Interviewer: The target is an N-acetyltransferase domain-containing protein from Cystobacterineae.

Target sequence: MRAGLPPMTAAQSLHPPSEPERLGRPGGEPAPWLPMDILCETPDSEVVGQVSVSPSGPGAILIQNLRVQEPHRGQGLGVWLVAEALRLGGRQGRGRAWLEADDNGSGRLLRWYRALGFRDIGQGAHGQPAMETSLARALPAVQRQLRARVTGLPPYTLRAVPAPGFTARSRAASIERAEGRR

Starting minibinder: GEEILPPEELISPENIILVLRVYFREEPEVFKELVEVAVKNGELDEEALFKGLEENEKFRKYAEEYTDNDPEEMEKFKEALKEYFKEVLEAAQ

In silico complex, binder last:
């Protein structure tokens, strides 16, 4: 007799979905094409910021090439680009995200990503810090920062476009130099 | 120059459901506790689900953080939570 074993309950028969891609939701939005570039544009359609999002393994995205042009920095556009990258990954069934931060030794870029919910996971291919997060961990922090920084000026917009082919990892270095002051 | 953000797009019901899928995958014990209080005989008890949100400290703190304690956003979060569990139950049939 197996004393203490509870009967099968609803909790034991229900689980969070294991494979978001396999849910195949009829009538839902089409899964976004990955890899993608997300472009931040002024009302005059000038591109002033960007981030690249690509699939990485079965459940993650890789974030690369995050850049905001200097005249437009300090307004939270980098945070917004990260938010949209995470959302697009989530819509593709990819709830995790990682990146390599080209921190120049100051720690500022690392603190910036940590404030968005990223955690250090070691070193990348060239000794650059590697960091990871998930949609569930990052999005509350991202939203809080965006709300704290919103002010009324002509609106920027984000637009996602397909990114063809390979993107060399050398572009990751430019992201980190562009994002050091957020 | 300042940014203009579409906060409703970030807190839309569709986005909240995406977040909940990831959250409950990462926190399966929270999911299990909510099922235990809110699902009986394969049916969802919505009042019990919302009480479970209030009583599970980890999940309550997550919802408060997500919504920044805004009552209107909490109502959107609760509606998305309800819809998420309806989807889980339908998928289990």
């Amino acid at each position: 007799m197996r004393a203490g074993l509870p009967p099968m309950t609803a909790a034991q028969s229900l689980h969070p979905p294991s494979e978001p891609e396999r849910l195949g939701r009829p009538g839902g939005e089409p899964a976004p094409w990955l890899p993608m570039d997300i472009l931040c544009e002024t009302p005059d359609s000038e591109v002033v910021g960007q981030v690249s999002v690509s699939p990485s393994g079965p459940g993650a995205i890789l974030i690369q090439n995050l850049r905001v042009q200097e005249p437009h920095r300090g307004q939270g556009l980098g945070v917004w680009l990260v938010a949209e990258a995470l959302r697009l990954g989530g819509r593709q069934g990819r709830g995790r995200a990682w990146l390599e931060a080209d921190d120049n030794g100051s720690g500022r870029l690392l603190r910036w990503y940590r404030a968005l919910g990223f955690r250090d996971i070691g070193q990348g291919a060239h000794g650059q810090p590697a960091m990871e997060t998930s949609l569930a961990r990052a999005l509350p922090a991202v939203q809080r920062q965006l709300r704290a920084r919103v002010t009324g000026l002509p609106p920027y917009t984000l637009r996602a476009v397909p990114a063809p082919g390979f993107t060399a990892r050398s572009r990751a270095a430019s992201i980190e130099r562009a994002e050091g002051r957020r | 120059g300042e940014e203009i953000l579409p906060p409703e797009e970030l807190i839309s019901p569709e986005n909240i459901i995406l977040v909940l899928r990831v959250y409950f995958r990462e926190e399966p014990e929270v999911f299990k506790e909510l099922v235990e209080v809110a699902v009986k005989n394969g049916e969802l008890d919505e009042e019990a689900l919302f009480k479970g949100l209030e009583e599970n400290e980890k999940f309550r703190k997550y919802a408060e953080e997500y919504t920044d304690n805004d009552p209107e956003e909490m109502e959107k979060f609760k509606e998305a939570l309800k819809e998420y569990f309806k989807e889980v139950l339908e998928a289990a049939q």

All structures and binding effects here are computed, not measured.

The first step mutates the binder from R to E at position 25. What happens?

Designer: It ranks higher and becomes the current lead. R25 hydrogen-bonds to the backbone of target P17, whereas E25 only grazes that loop. The pose shifts and binder I4 reaches target R159, so the gain may arise elsewhere.

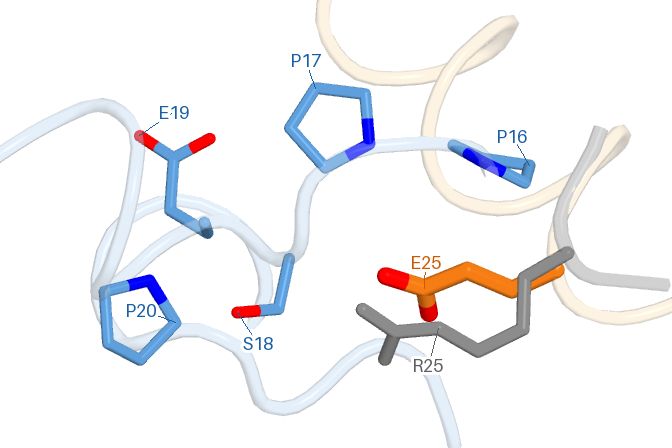
R to E at position 25 near target P16 to P20, with the old side chain gray, the new one orange and target residues blue. Here and below, any dashes link polar atoms that lie close in one sampled model; the description keeps to bonds found in a majority of the models.

Interviewer: What about L to F at position 18, in the binder's second helix?

Designer: It ranks far lower. Leucine rests against target R87, G90, R91 and L135. The ring leaves R87 and R91 for the G93 to G95 loop, suggesting it is too bulky for the original spot.

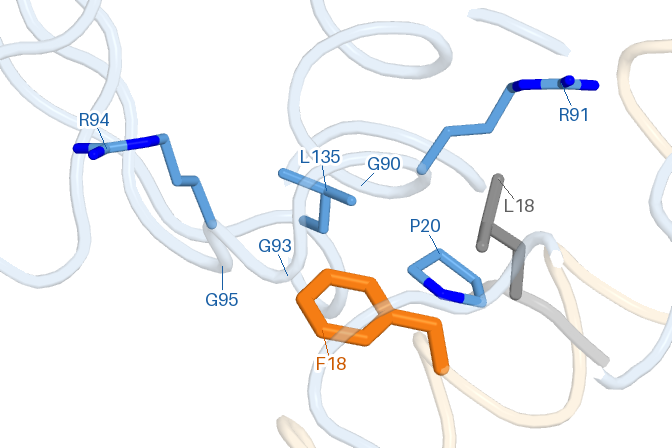
L to F at position 18, with target G90, R91, G93 to G95 and L135.

Interviewer: And L to F at position 18 with I to T at position 4?

Designer: The predicted effect is strongly negative. T4, in the binder's opening loop, loses target R159, and F18 merely brushes target L135. Phenylalanine alone already costs heavily, so threonine's share is unclear.

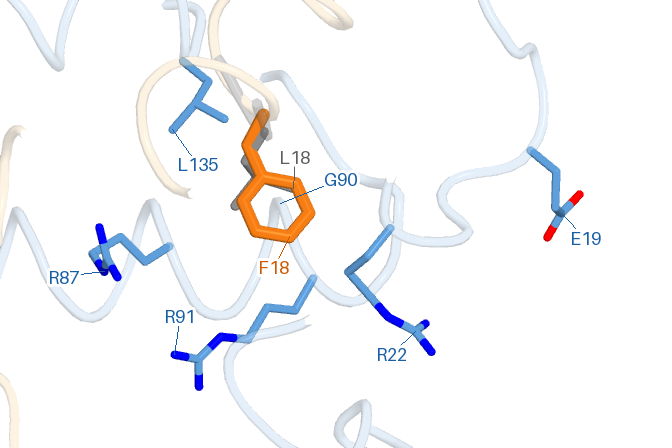
L to F at position 18, with target R87, G90, R91 and L135.

Interviewer: Next come R to K at position 21 and E to D at position 26.

Designer: The modelled interaction gets much weaker. K21 loses arginine's faint touch on target P17. D26 keeps the hydrogen bond to target S134 and adds a salt bridge to target R96, but the pose is different. Neither mutation can be singled out.

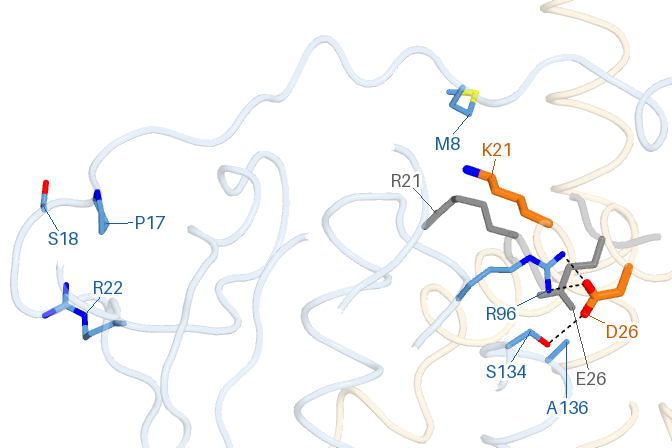
E to D at position 26 and R to K at position 21, with target P17, R96 and S134.

Interviewer: How does L to I at position 10 fare?

Designer: It ranks about level, so the lead stays. In the binder's first helix, isoleucine keeps target L146 and adds W80 and A83. Either hydrophobic shape seems acceptable.

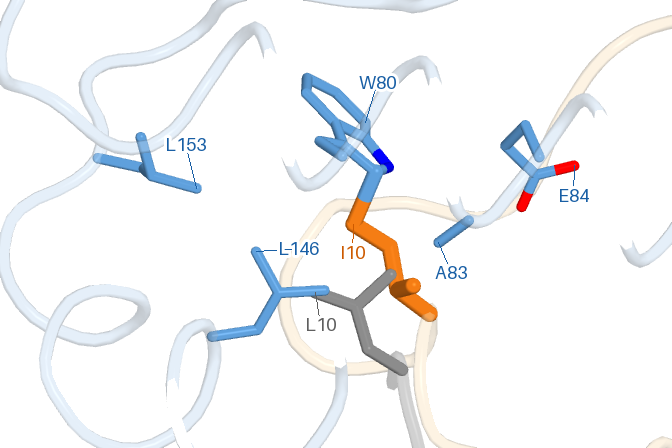
L to I at position 10, with target W80, A83 and L146.

Interviewer: Now L to E at position 18, with A to D at position 91?

Designer: That is computed to be very unfavorable. E18 gives up leucine's snug fit and the pose shifts, while binder position 91 has no lasting target contact either way. A charge may suit leucine's site poorly, though the aspartate could also contribute.

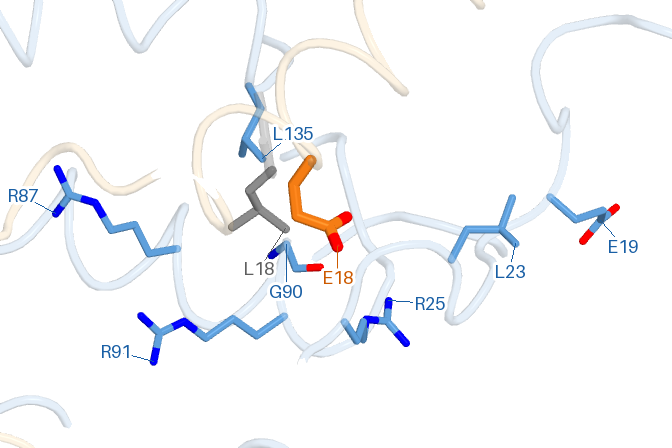
L to E at position 18, with target R87, G90, R91 and L135.

Interviewer: What follows from P to N at position 6 and E to R at position 25?

Designer: The pair ranks higher and becomes the current lead. N6 lightly touches target E84, where proline had no stable contact, and R25 regains its bond to the target P17 backbone. Only N6 now differs from the start, so it helps relative to that design, perhaps by freeing the opening loop.

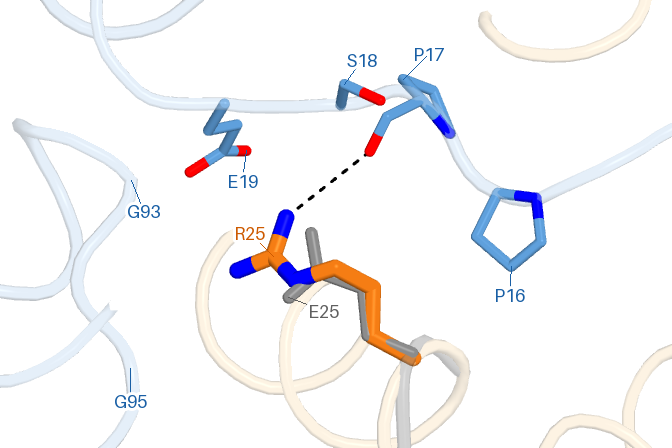
E to R at position 25, with target P16 to E19, G93 and G95.

Interviewer: And E to Y at position 36, in the third helix?

Designer: It is predicted to bind more weakly. Neither residue holds a target contact. Binder R25 loses its bond to target P17, but the contacts don't explain why.

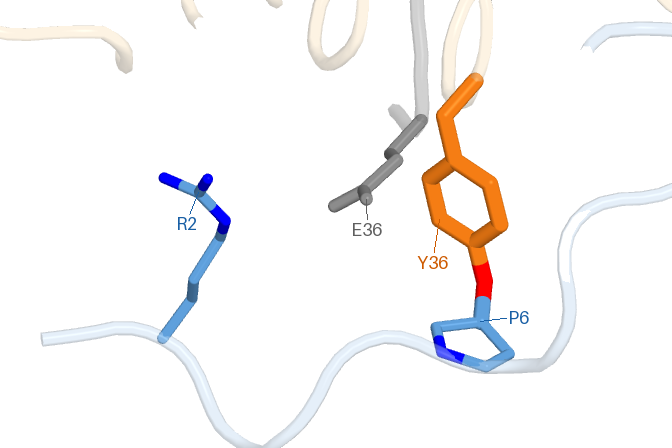
E to Y at position 36, with target R2 and P6.

Interviewer: Take N to Y at position 15 with E to Q at position 73.

Designer: This design is predicted to bind more tightly and takes over as the current lead. Y15 keeps asparagine's contact with target R87, extends to L139 and Q143, and hydrogen-bonds to the L139 backbone. Q73 stays against target R147 without the former salt bridge. Tyrosine's reach and hydroxyl plausibly help, but neither mutation appears alone.

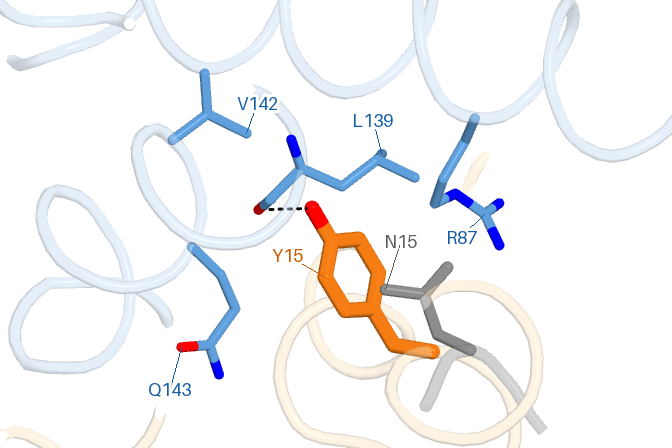
N to Y at position 15, with target R87, L139, V142 and Q143.

Interviewer: What does P to D at position 7 do?

Designer: The predicted effect is large and negative. Proline, in the first helix, nestles against target W80, L153 and P154. Aspartate keeps W80 and forms a salt bridge with target R149, which apparently cannot replace the nonpolar contacts.

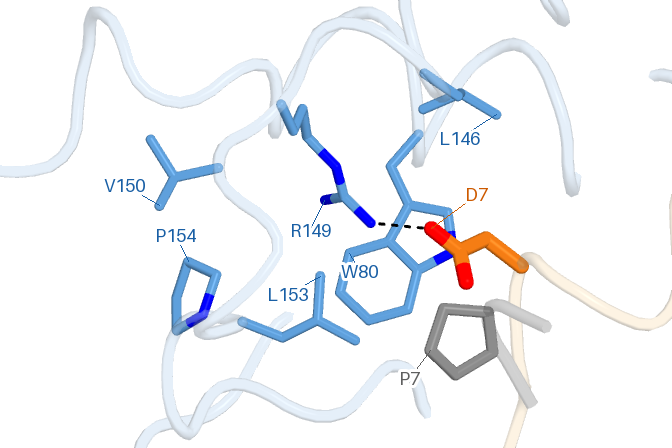
P to D at position 7, with target W80, R149, L153 and P154.

Interviewer: And Y to F at position 23?

Designer: The ranking is essentially unchanged, and the lead stays. Contact with target A136 becomes lighter, but the hydroxyl seems dispensable.

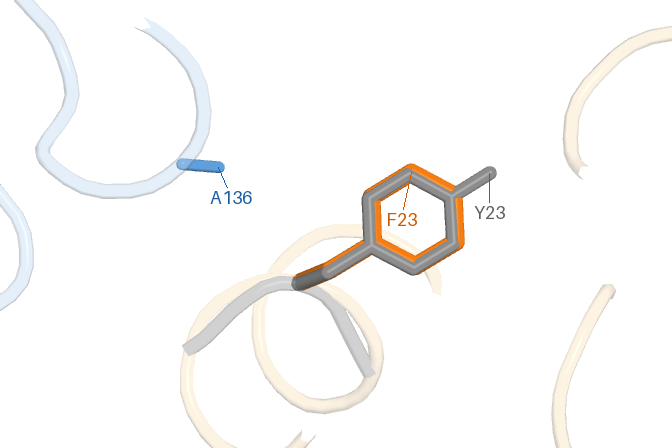
Y to F at position 23, with target A136.

Interviewer: Next, L to I at position 5 and L to T at position 89?

Designer: Together they rank much lower. I5 retains the backbone hydrogen bond to target L158 but loses I38 and A160. In the binder's last helix, the smaller T89 scarcely reaches target L14, which leucine covers. Either loss of hydrophobic contact could matter.

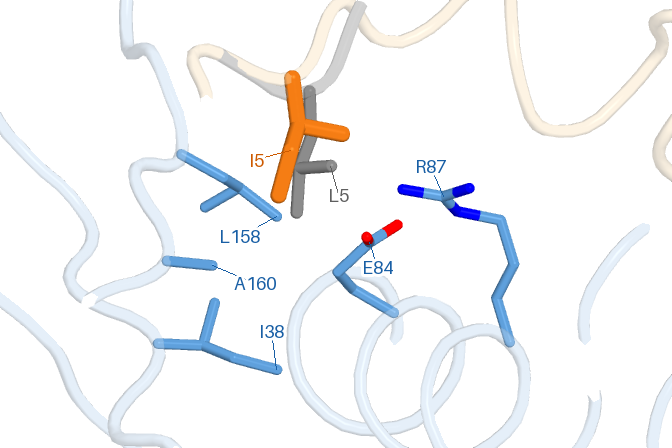
L to I at position 5, with target I38, E84, L158 and A160.

Interviewer: What about E to Q at position 87, also in that helix?

Designer: The modelled interaction weakens sharply. Neither side chain has a persistent target contact. Binder P7 loses target L153 and P154, but how the mutation causes that is unexplained.

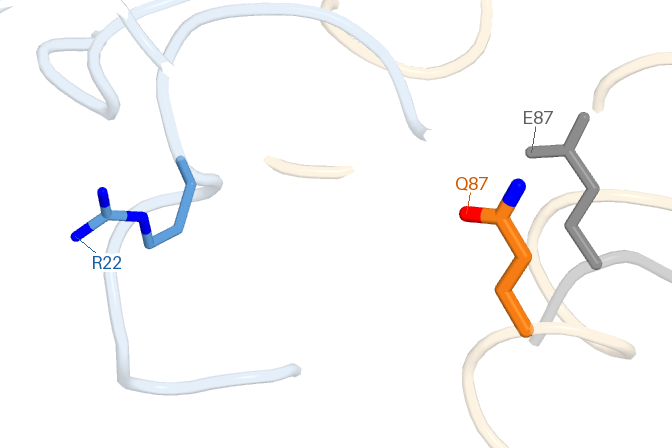
E to Q at position 87, with target R22.

Interviewer: Then E to I at position 3 with L to H at position 18?

Designer: That is computed to be unfavorable. I3, in the opening loop, keeps its backbone bond to target A160 but forfeits the salt bridge with target R91. The more polar H18 keeps target R87 and G90 but loses L139. Both are plausible costs.

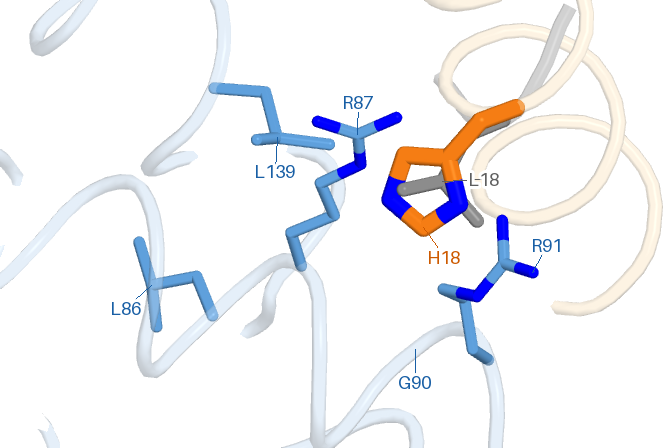
L to H at position 18, with target R87, G90 and L139.

Interviewer: How about E to D at position 65, in the fifth helix?

Designer: The predicted effect is neutral, leaving the lead in place. D65 keeps the backbone hydrogen bond to target R144 and adds a salt bridge there, with no evident benefit.

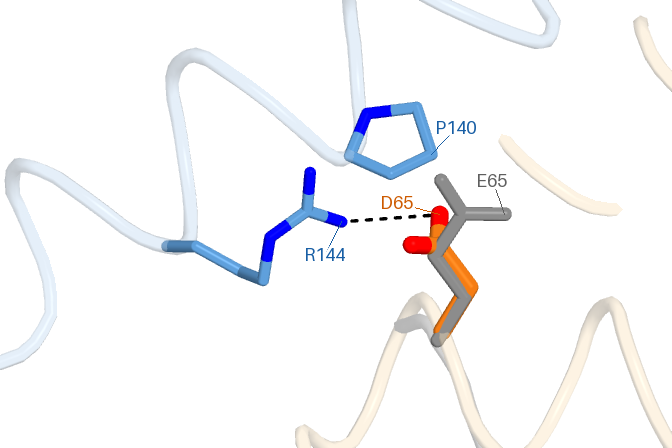
E to D at position 65, with target P140 and R144.

Interviewer: And K to F at position 32 with E to Q at position 65?

Designer: It ranks alongside the current lead, which stays. Binder position 32 trades target A11 for P16, and Q65 keeps the backbone bond to target R144. That bond needs no side-chain charge, which may explain the tolerance.

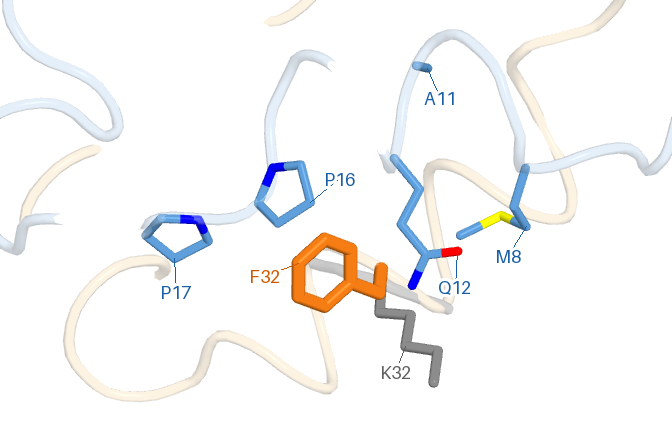
K to F at position 32, with target A11 and P16.

Interviewer: What comes of R to Y at position 25 and E to F at position 36?

Designer: Predicted binding is far weaker. Y25 lies against target S18 and E19 but lacks the bond that R25 now makes to the target G93 backbone. F36 loses a faint contact with target A11. An aromatic at 36 was unfavorable earlier, so tyrosine cannot take all the blame.

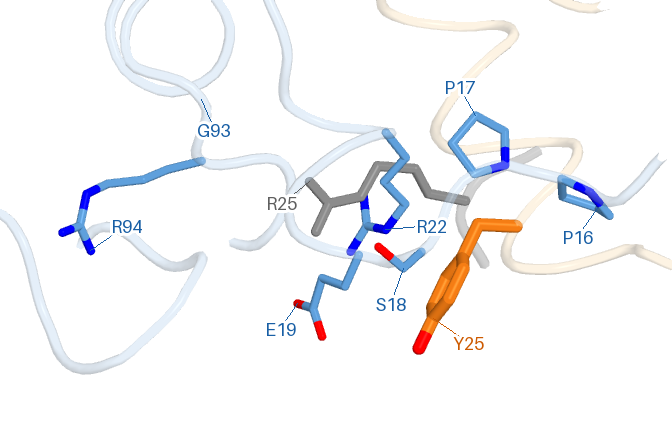
R to Y at position 25, with target S18, E19 and G93.

Interviewer: And E to D at position 8 with P to F at position 28?

Designer: The pair ranks far lower, and the complex cannot be placed reliably. Binder E8 and P28 only skim target V150 and P16, respectively. Altered helix geometry is possible, but the contacts offer no explanation.

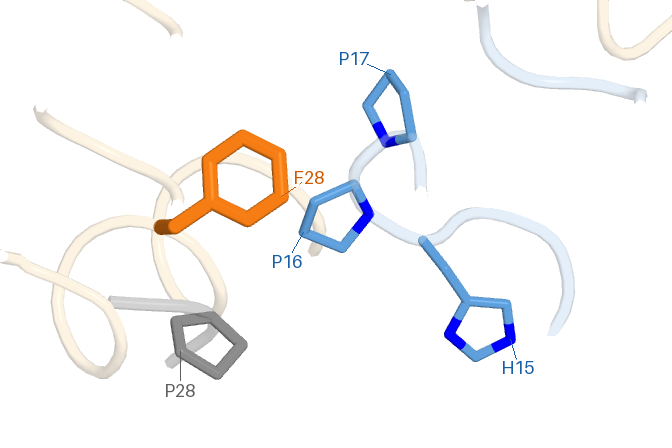
P to F at position 28, overlaid on the earlier design's pose, with target H15, P16 and P17.

Interviewer: Which design is best overall?

Designer: The one carrying P to N at position 6, N to Y at position 15 and E to Q at position 73. It ranks far above the start, with a confidently predicted interface.

Final sequence: GEEILNPEELISPEYIILVLRVYFREEPEVFKELVEVAVKNGELDEEALFKGLEENEKFRKYAEEYTDNDPEQMEKFKEALKEYFKEVLEAAQ

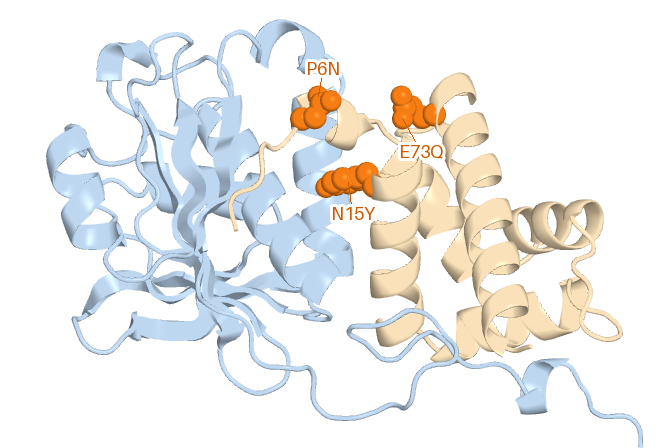
The final complex, with the target pale blue, the binder pale orange and side chains that differ from the start as orange spheres.

Interviewer: What does this target want from a binder?

Designer: The predictions favor an opening loop whose backbone pairs with target L158 and A160, with an acid at binder position 3 facing target R91. They favor nonpolar side chains at binder 5, 7 and 10, against target I38, W80 and L146. Tyrosine at 15 and leucine at 18 suit the surface around target R87 and L139. Binder F31, V35 and L89 cover target L14, while Y62 and Y66 combine ring contacts and hydrogen bonds around target P140.

Binder position 10 accepts isoleucine, 23 phenylalanine, and 65 aspartate or, in a paired mutation, glutamine. The predictions discourage aspartate at 7, aromatics at 36, glutamine at 87 and phenylalanine at 18; polar replacements at 18 also fare poorly, though only seen in pairs. An added salt bridge does not ensure tighter predicted binding, especially when it displaces hydrophobic contact.